Client: The target is protein translation factor SUI1 homolog: MSNDDSLDDLLDELDSQGDLETSQQVLSIRMETRRYGKPVTIIEGFDLPDSEIQSVASDLKSAMGTGGTVDEGRIELQGDHQDRVPELLRDRGFEIRK

The starting antibody Fv, numbered sequentially along each chain, is: VH: QVQLVESGGNVVQPGRSLRLSCTASGFTFSDYDMHWVRQAPDKGLEWVAIILSDEGKQFYADSVKGRFTISRDNSKDTLYLQMNSLRAEDTAVYYCAKAYYDDDGDNGFDVWGQGTTVTVSS VL: DIQMTQSPSTLSASVGDRVTITCRASQSVYIHLAWYQQKPGKAPKLLIYKASTLYSGVPSRFSGSGSGTEFTLTISGLQPDDFATYYCQQYYSSDTFGQGTKVEIK

Computed backbone of the complex, before any changes:
């Protein structure tokens, strides 16, 4: 695995490959228990325009077969998806905070 | 046509019991969380209870916890509210309400019954 | 519980007016907010959900805005059918309604 610190700086400047730019974003994923004991998966840490975050959310909702929304730069998915979401986001080039 | 129809409201003395029913039609009842919401005379709306579509977990407002029991019979498309140890402050119109879901998730209540009136007085 | 406070409690307006009702939450509910219309003796009707999304069949003169702790319902060009009581509702943590805003004919 390359060292993301030095590569991050160079890739941000080049921006010729969208996949490489998204590898610079470290996302956090957590579960919250909302009203009536319903789990919600929260994804935060995006540094993207809202339209791009909406695109990621649409892909995740489709892959999980669940509902969700985007608000204040974060994605909320209905249900507990902490098992599958990290891999899907890594596949899109994001890094996941441990 | 999506419809909810409540019944069972009555005039009763404090300490007595009533059972409300809500019959649903025009949608797949078992797919939806169902709620009771009440409105005291000349007052606002107060959420009372929910029963989840997913295996029937129940939650209650603090004001009714331990006295009211929400239940459902999916084979009859019917929601119930068993009200025990009734108090004067339980006097209200009781509505059943259907949860609204869109592609983004849960979104308030899109279908309400016309309500059934419970009056608790000596 | 998250407390919802509406203002004003009562509003007098004429047909054709632009009417604005405010709803404040005691903590952030993000966009998990709905607006309802209720006429005397009738059940509430859903107008708006997700703070600004118009429910199917609701006239376009109704609009909602806001997120977090402050929300508005706007009626542009008030009609006779719009004299009613309006409630906001948060559905982020439990279900809590505002105390209502009565819109009366001036």
């Amino acid at each position: 695995m390359s060292n993301d610190d030095s590569l991050d700086d160079l890739l941000d400047e080049l921006d010729s490959q969208g996949d490489l730019e998204t590898s610079q974003q470290v996302l956090s994923i957590r579960m919250e228990t909302r009203r009536y004991g319903k789990p919600v998966t929260i994804i935060e840490g995006f540094d993207l325009p809202d339209s791009e975050i909406q695109s990621v959310a649409s892909d995740l909702k489709s892959a999980m077969g669940t509902g969700g929304t985007v608000d204040e730069g974060r994605i909320e998915l209905q249900g507990d998806h902490q098992d599958r979401v990290p891999e899907l986001l890594r596949d899109r080039g994001f890094e996941i905070r441990k | 046509q999506v419809q909810l129809v409540e019944s069972g409201g009555n005039v009763v003395q404090p300490g007595r019991s009533l059972r409300l029913s809500c019959t649903a039609s025009g949608f797949t009842f078992s797919d939806y969380d169902m709620h009771w919401v009440r409105q005291a005379p000349d007052k606002g709306l107060e959420w009372v209870a929910i029963i989840l579509s997913d295996e029937g977990k129940q939650f209650y407002a603090d004001s009714v916890k331990g006295r009211f029991t929400i239940s459902r019979d999916n084979s009859k498309d019917t929601l119930y509210l068993q009200m025990n140890s009734l108090r004067a402050e339980d006097t209200a119109v009781y509505y059943c309400a259907k949860a609204y879901y869109d592609d983004d998730g849960d979104n308030g209540f899109d279908v309400w019954g016309q309500g059934t009136t419970v009056t608790v007085s000596s | 519980d998250i407390q919802m406070t509406q203002s004003p409690s009562t509003l007098s307006a004429s047909v054709g007016d632009r009417v604005t009702i405010t709803c404040r939450a005691s903590q952030s509910v993000y966009i998990h907010l709905a607006w309802y219309q209720q006429k005397p003796g009738k059940a509430p009707k859903l107008l708006i959900y997700k703070a600004s999304t118009l429910y199917s069949g609701v006239p376009s003169r109704f609009s909602g805005s806001g997120s977090g702790t402050e929300f508005t319902l706007t009626i542009s060009g008030l009609q006779p059918d719009d004299f009613a009581t309006y409630y906001c509702q948060q559905y982020y943590s439990s279900d809590t309604f505002g105390q209502g805003t009565k819109v009366e004919i001036k």

Consultant: All structures and binding effects here are computed predictions, not measurements.

Client: Round one is light-chain D95R. This CDR-L3 aspartate forms a salt bridge with target R35, and hydrogen-bonds and packs with target Y36.

Consultant: It is predicted to be severely damaging. No reliable complex emerges, plausibly because arginine puts positive charge beside target R35. The starting sequence remains the working design.

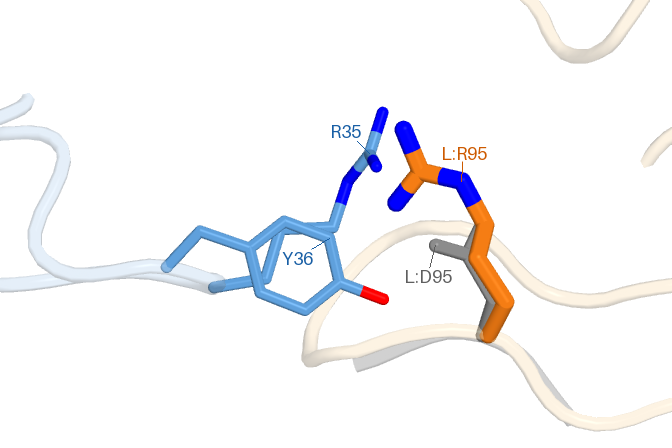
Light-chain D95R overlaid on the earlier pose near target R35 and Y36, with old side chains gray, new ones orange and target residues blue. These views use one predicted model apiece and draw its polar contacts as dashes; the text counts only contacts that most of the models share.

Client: What about heavy-chain D106P, in CDR-H3? The aspartate pairs with target R35 and K38.

Consultant: Predicted binding is essentially unchanged, and it is not kept. Proline only grazes target R35 and Q78, while heavy-chain L52 settles against target K38, perhaps offsetting the lost salt bridges.

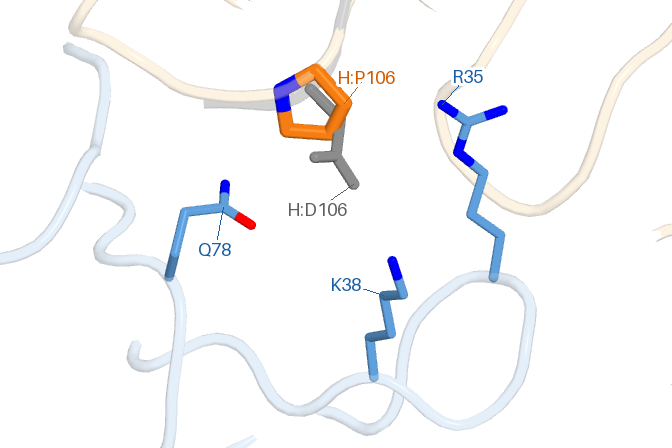
Heavy-chain D106P with target R35, K38 and Q78.

Client: Next come heavy-chain I50L/F59W and light-chain Y30K/I31K. The heavy-chain pair rests against target Y36. Both light-chain residues contact target D71, and Y30 also reaches target E72 and R74.

Consultant: The set is predicted to impair binding and is dropped. Packing on target Y36 survives. Light-chain K30 pairs with target D71 and E76 but approaches positive R34 and R74. Light-chain K31 loses contact, and light-chain H32 loses its hydrogen bond to target E76. Those losses may outweigh the new pairing.

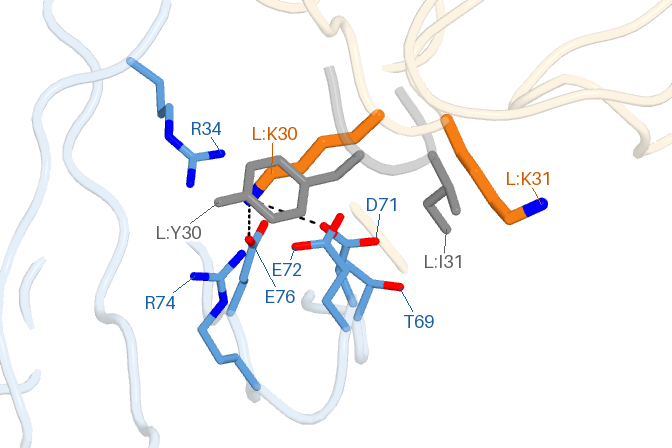
Light-chain Y30K/I31K with target R34, D71, E72, R74 and E76.

Client: And heavy-chain L52I/F59Y with light-chain Y30P/I31N? Heavy-chain L52 only brushes target Y36 and K38; the others start as before.

Consultant: This is computed to be unfavorable, so it is discarded. The new heavy-chain residues pack against target Y36, G37 and K38, but light-chain P30 retains only target D71, and light-chain N31 detaches. A thinner CDR-L1 interface may be responsible.

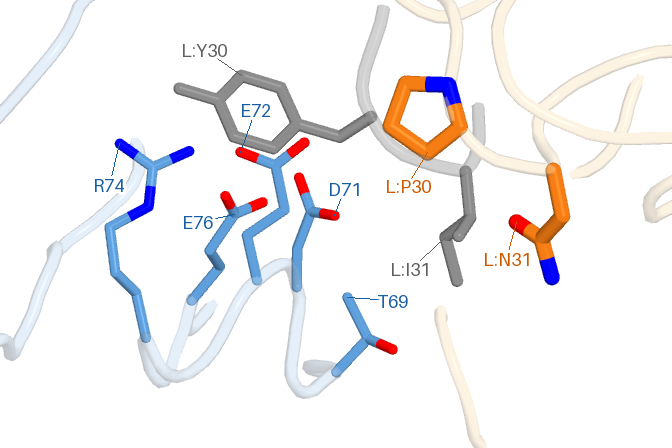
Light-chain Y30P/I31N with target D71, E72, R74 and E76.

Client: Take heavy-chain F59M/D106N with light-chain Y92L/D95S. Light-chain Y92 packs and hydrogen-bonds with target R34; the rest contact target R35, Y36 or K38.

Consultant: Predicted binding is reduced, and the working design stands. Packing on target R34 and Y36 persists, but both replaced aspartates give up their salt bridges, and heavy-chain D104 switches from target K61 to R35. Lost charge pairing is a possible cause, though no replacement is isolated.

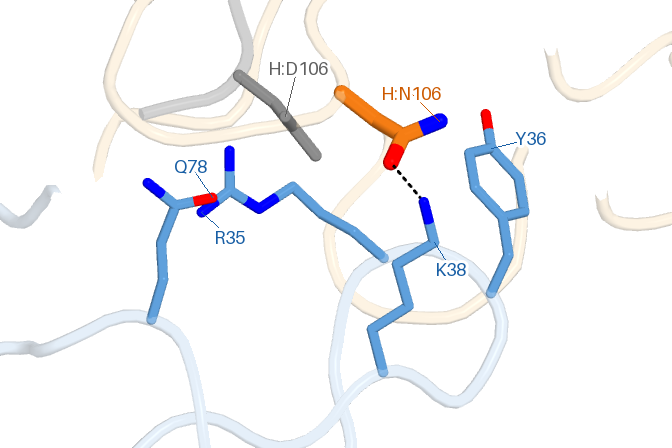
Heavy-chain D106N with target R35, Y36, K38 and Q78.

Client: How does light-chain D95P fare, given the aspartate's bonds to target R35 and Y36?

Consultant: It is predicted to diminish binding and is set aside. Proline still lies against target Y36 but loses the salt bridge and hydrogen bonds, suggesting that packing alone is insufficient.

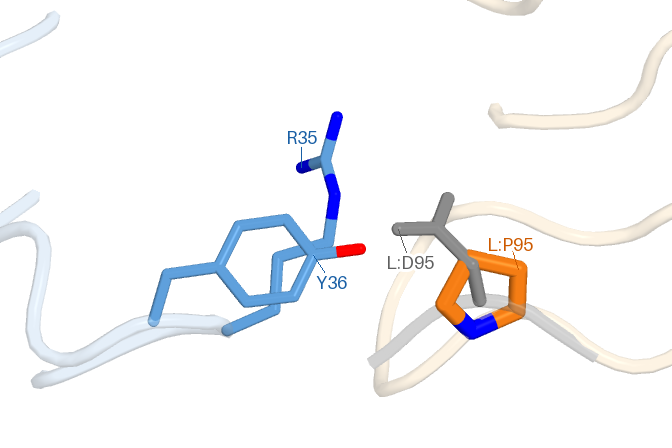
Light-chain D95P with target R35 and Y36.

Client: Consider heavy-chain D104Y. This aspartate pairs with target K61 and makes a backbone hydrogen bond to target G68.

Consultant: The replacement is predicted to be tolerated, though not adopted. Tyrosine keeps the backbone bond and packs against target K61, G68 and T69, so this salt bridge appears dispensable.

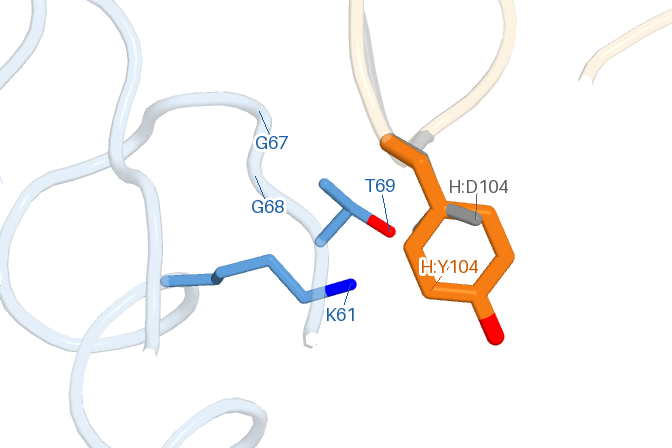
Heavy-chain D104Y with target K61, G68 and T69.

Client: What of heavy-chain L52Q/A99E with light-chain Y30R/S93T? Heavy-chain A99 has no stable contact, heavy-chain L52 and light-chain S93 only skim the target, and light-chain Y30 lies across target D71, E72 and R74.

Consultant: Together they are predicted to boost binding, giving a new working design. Heavy-chain Q52 hydrogen-bonds to the backbone of target Y36, and heavy-chain E99 pairs with target R35. Light-chain R30 bridges target D71 and E72, despite nearby positive R74, while light-chain T93 stays peripheral. Better polar matching probably helps, but the credit cannot be divided.

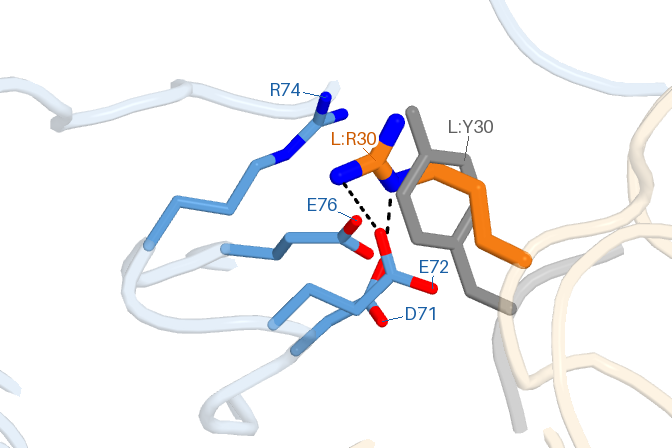
Light-chain Y30R with target D71, E72 and R74.

Client: Now heavy-chain F59L with light-chain Y92S/S94G/D95Y. The old residues meet target R34, R35 and Y36, light-chain S94 only faintly.

Consultant: Predicted binding is sharply reduced, with no dependable docking, so they are rejected. Removing two packing rings and the light-chain aspartate together may leave this target stretch poorly held.

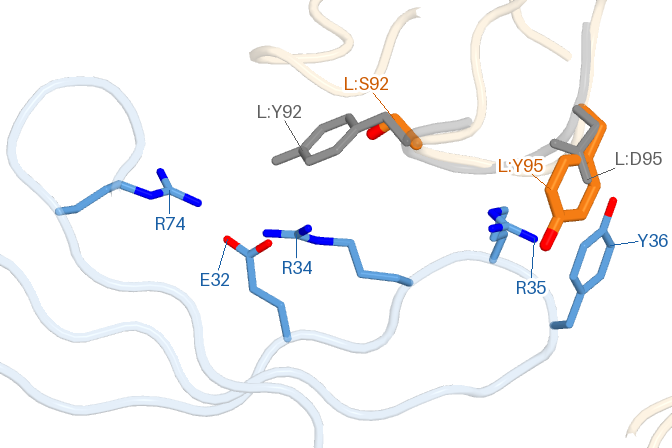
Light-chain Y92S/D95Y overlaid on the earlier pose near target R34, R35 and Y36.

Client: And light-chain Y91T? The tyrosine packs against target R35 and hydrogen-bonds to it through its own backbone.

Consultant: It is predicted to be tolerated but is not carried forward. The packing goes and the backbone bond stays, implying that the ring matters little.

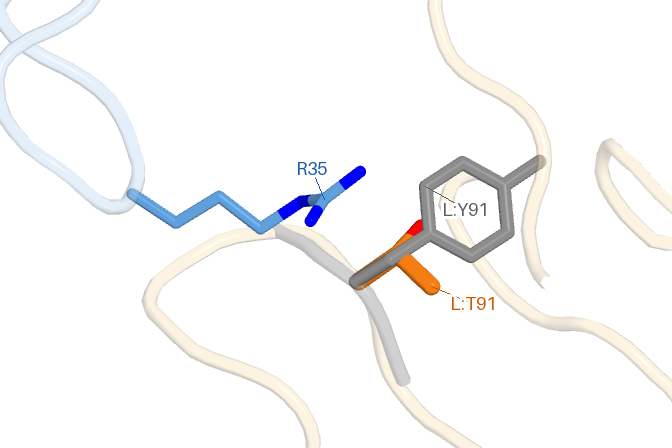
Light-chain Y91T with target R35.

Client: Next are heavy-chain Q58K/D106E and light-chain T53S/T93S. Only heavy-chain D106 makes firm contacts, with target R35 and K38.

Consultant: The combination is computed to be unfavorable and is dropped. Glutamate keeps both salt bridges, but light-chain Y91 loses its bond to target R35, and light-chain R30 nears positive target R34. Other contacts form, so the cause is unclear.

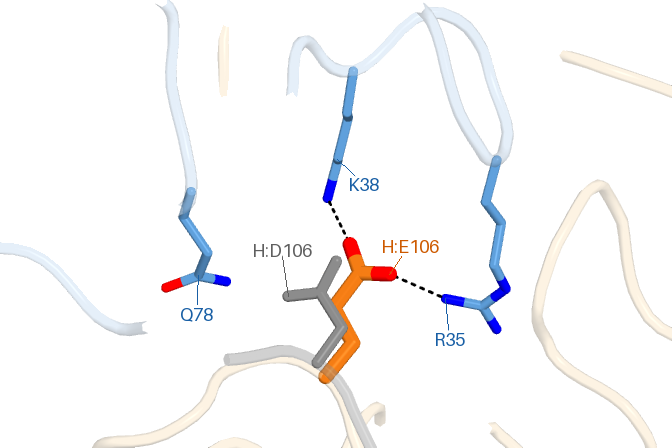
Heavy-chain D106E with target R35, K38 and Q78.

Client: What about heavy-chain F59L/D106N with light-chain I31L/Y92D? The heavy-chain pair contacts target R35, Y36 and K38; light-chain I31 now just brushes target D71, and light-chain Y92 rests on target R34.

Consultant: This is predicted to impair binding severely and is discarded. No trustworthy arrangement is found. As in round nine, two aromatic rings and an aspartate facing target R35 are removed together, which may be too much.

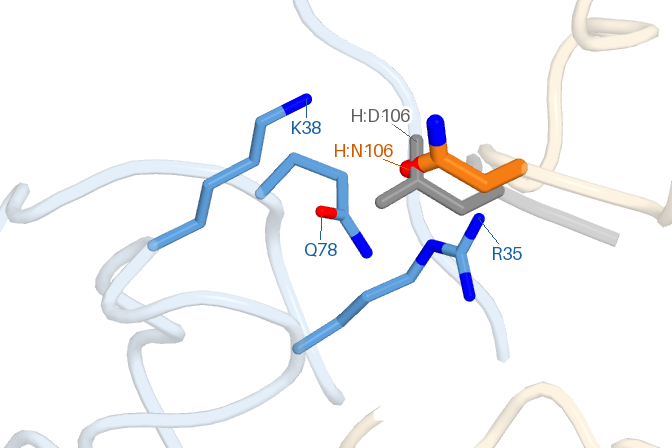
Heavy-chain D106N with target R35, K38 and Q78.

Client: Take heavy-chain D104T. The aspartate currently engages target K61, G68 and T69.

Consultant: It is predicted to be advantageous and joins the working design. Threonine only packs against target T69, losing the salt bridge and backbone bond. These contacts do not explain the gain, though less charge crowding in this acidic CDR-H3 might.

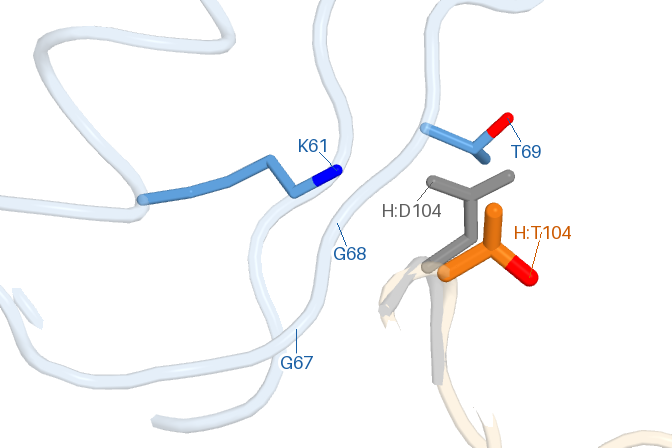
Heavy-chain D104T with target K61, G68 and T69.

Client: And light-chain D95E, where the aspartate still bonds to target R35 and Y36?

Consultant: It is computed to be strongly unfavorable and is not kept. Glutamate preserves both interactions, and salt bridges even appear elsewhere, so the contacts give no explanation. Perhaps the site cannot comfortably fit the extra methylene.

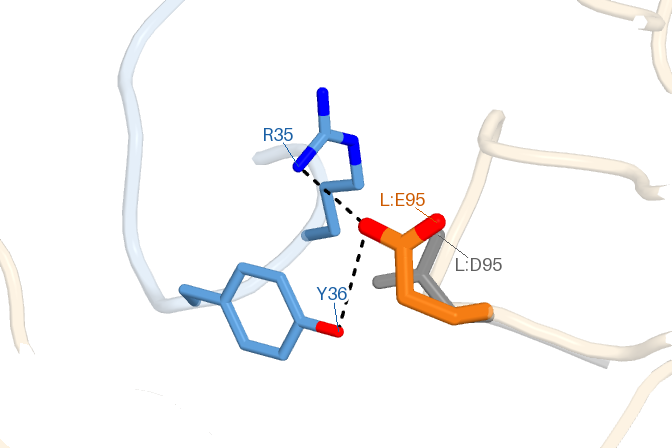
Light-chain D95E with target R35 and Y36.

Client: How about heavy-chain D106G, replacing the partner of target R35 and K38?

Consultant: Predicted binding is reduced, so aspartate stays. Glycine makes no lasting contact. Proline also lost those salt bridges, without penalty in the earlier design, so glycine's flexibility or missing bulk may matter more than charge.

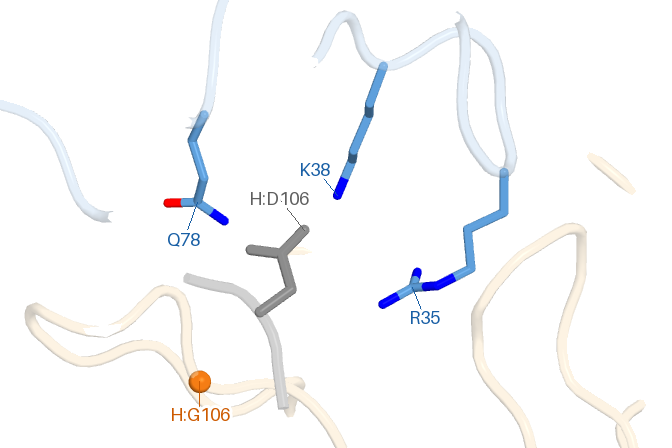
Heavy-chain D106G with target R35, K38 and Q78.

Client: Consider light-chain A51L, in CDR-L2. The alanine has no consistent target contact.

Consultant: It is predicted to improve binding and enters the working design. Leucine makes no stable contact either, while heavy-chain T104 leaves target T69 and light-chain S67 loses a hydrogen bond to target E72. Any benefit is presumably indirect, perhaps through support of neighboring loops.

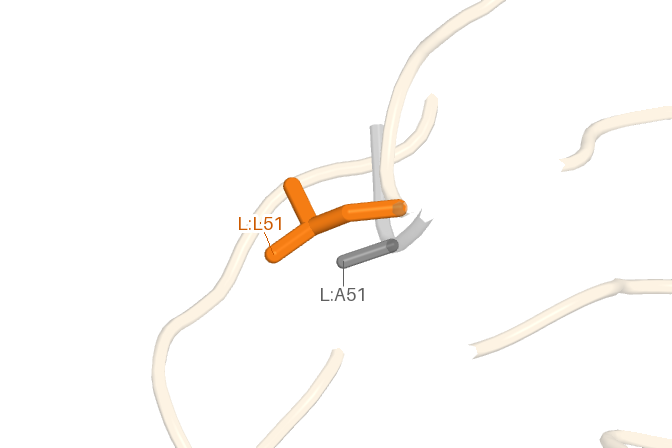
Light-chain A51L, with no target residue close enough to draw.

Client: What does light-chain Y92E do? The tyrosine lies against target R34.

Consultant: It is predicted to diminish binding and is dropped. Glutamate forms no salt bridge with target R34 and only grazes R35, while light-chain R30 and I31 lose their packing on target D71. The ring's surface seems more useful here than an opposite charge.

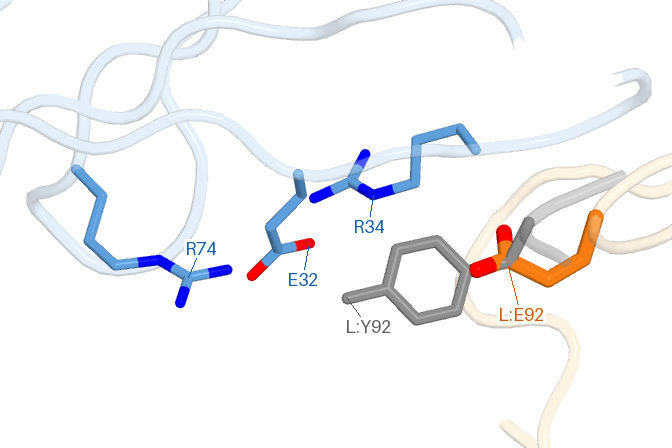
Light-chain Y92E with target E32, R34 and R74.

Client: Which design is best overall?

Consultant: The one carrying heavy-chain L52Q/A99E/D104T and light-chain Y30R/A51L/S93T. Its predicted binding is greatly improved over the start, with a confidently modelled interface.

Its sequence is: VH: QVQLVESGGNVVQPGRSLRLSCTASGFTFSDYDMHWVRQAPDKGLEWVAIIQSDEGKQFYADSVKGRFTISRDNSKDTLYLQMNSLRAEDTAVYYCAKEYYDDTGDNGFDVWGQGTTVTVSS VL: DIQMTQSPSTLSASVGDRVTITCRASQSVRIHLAWYQQKPGKAPKLLIYKLSTLYSGVPSRFSGSGSGTEFTLTISGLQPDDFATYYCQQYYTSDTFGQGTKVEIK

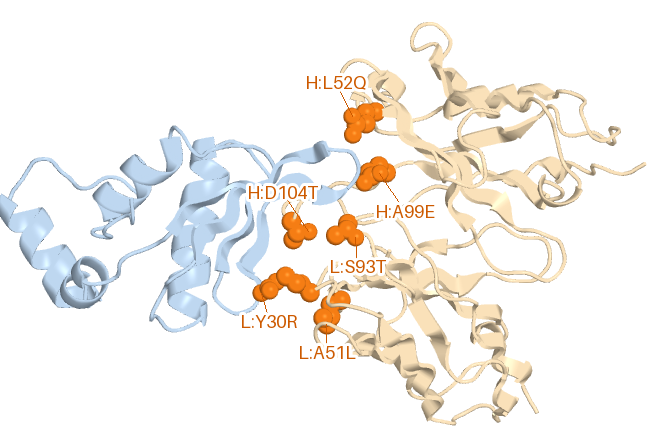
The final complex, with the target pale blue, the binder pale orange and changed side chains as orange spheres.

Client: So what does this target want?

Consultant: The predictions favor acidic side chains around target R35 and K38: heavy-chain D33, E99 and D106, and especially light-chain D95, where even glutamate is costly. Target Y36 is cradled by hydrophobic heavy-chain W47, I50 and F59, with polar heavy-chain Q52 bonding to its backbone. Target R34 suits the ring of light-chain Y92.

Light-chain R30 complements acidic target D71 and E72, although it was never tested alone, and light-chain H32 bonds to target R34 and E76. Heavy-chain D103 engages target K61 and G68 in the final model, with threonine preferred at heavy-chain 104. Leucine is favored at light-chain 51, despite lying away from the target.

The predictions argue against replacing light-chain D95, against glycine at heavy-chain 106 or glutamate at light-chain 92, and against stripping several contacts from target R34, R35 and Y36 at once.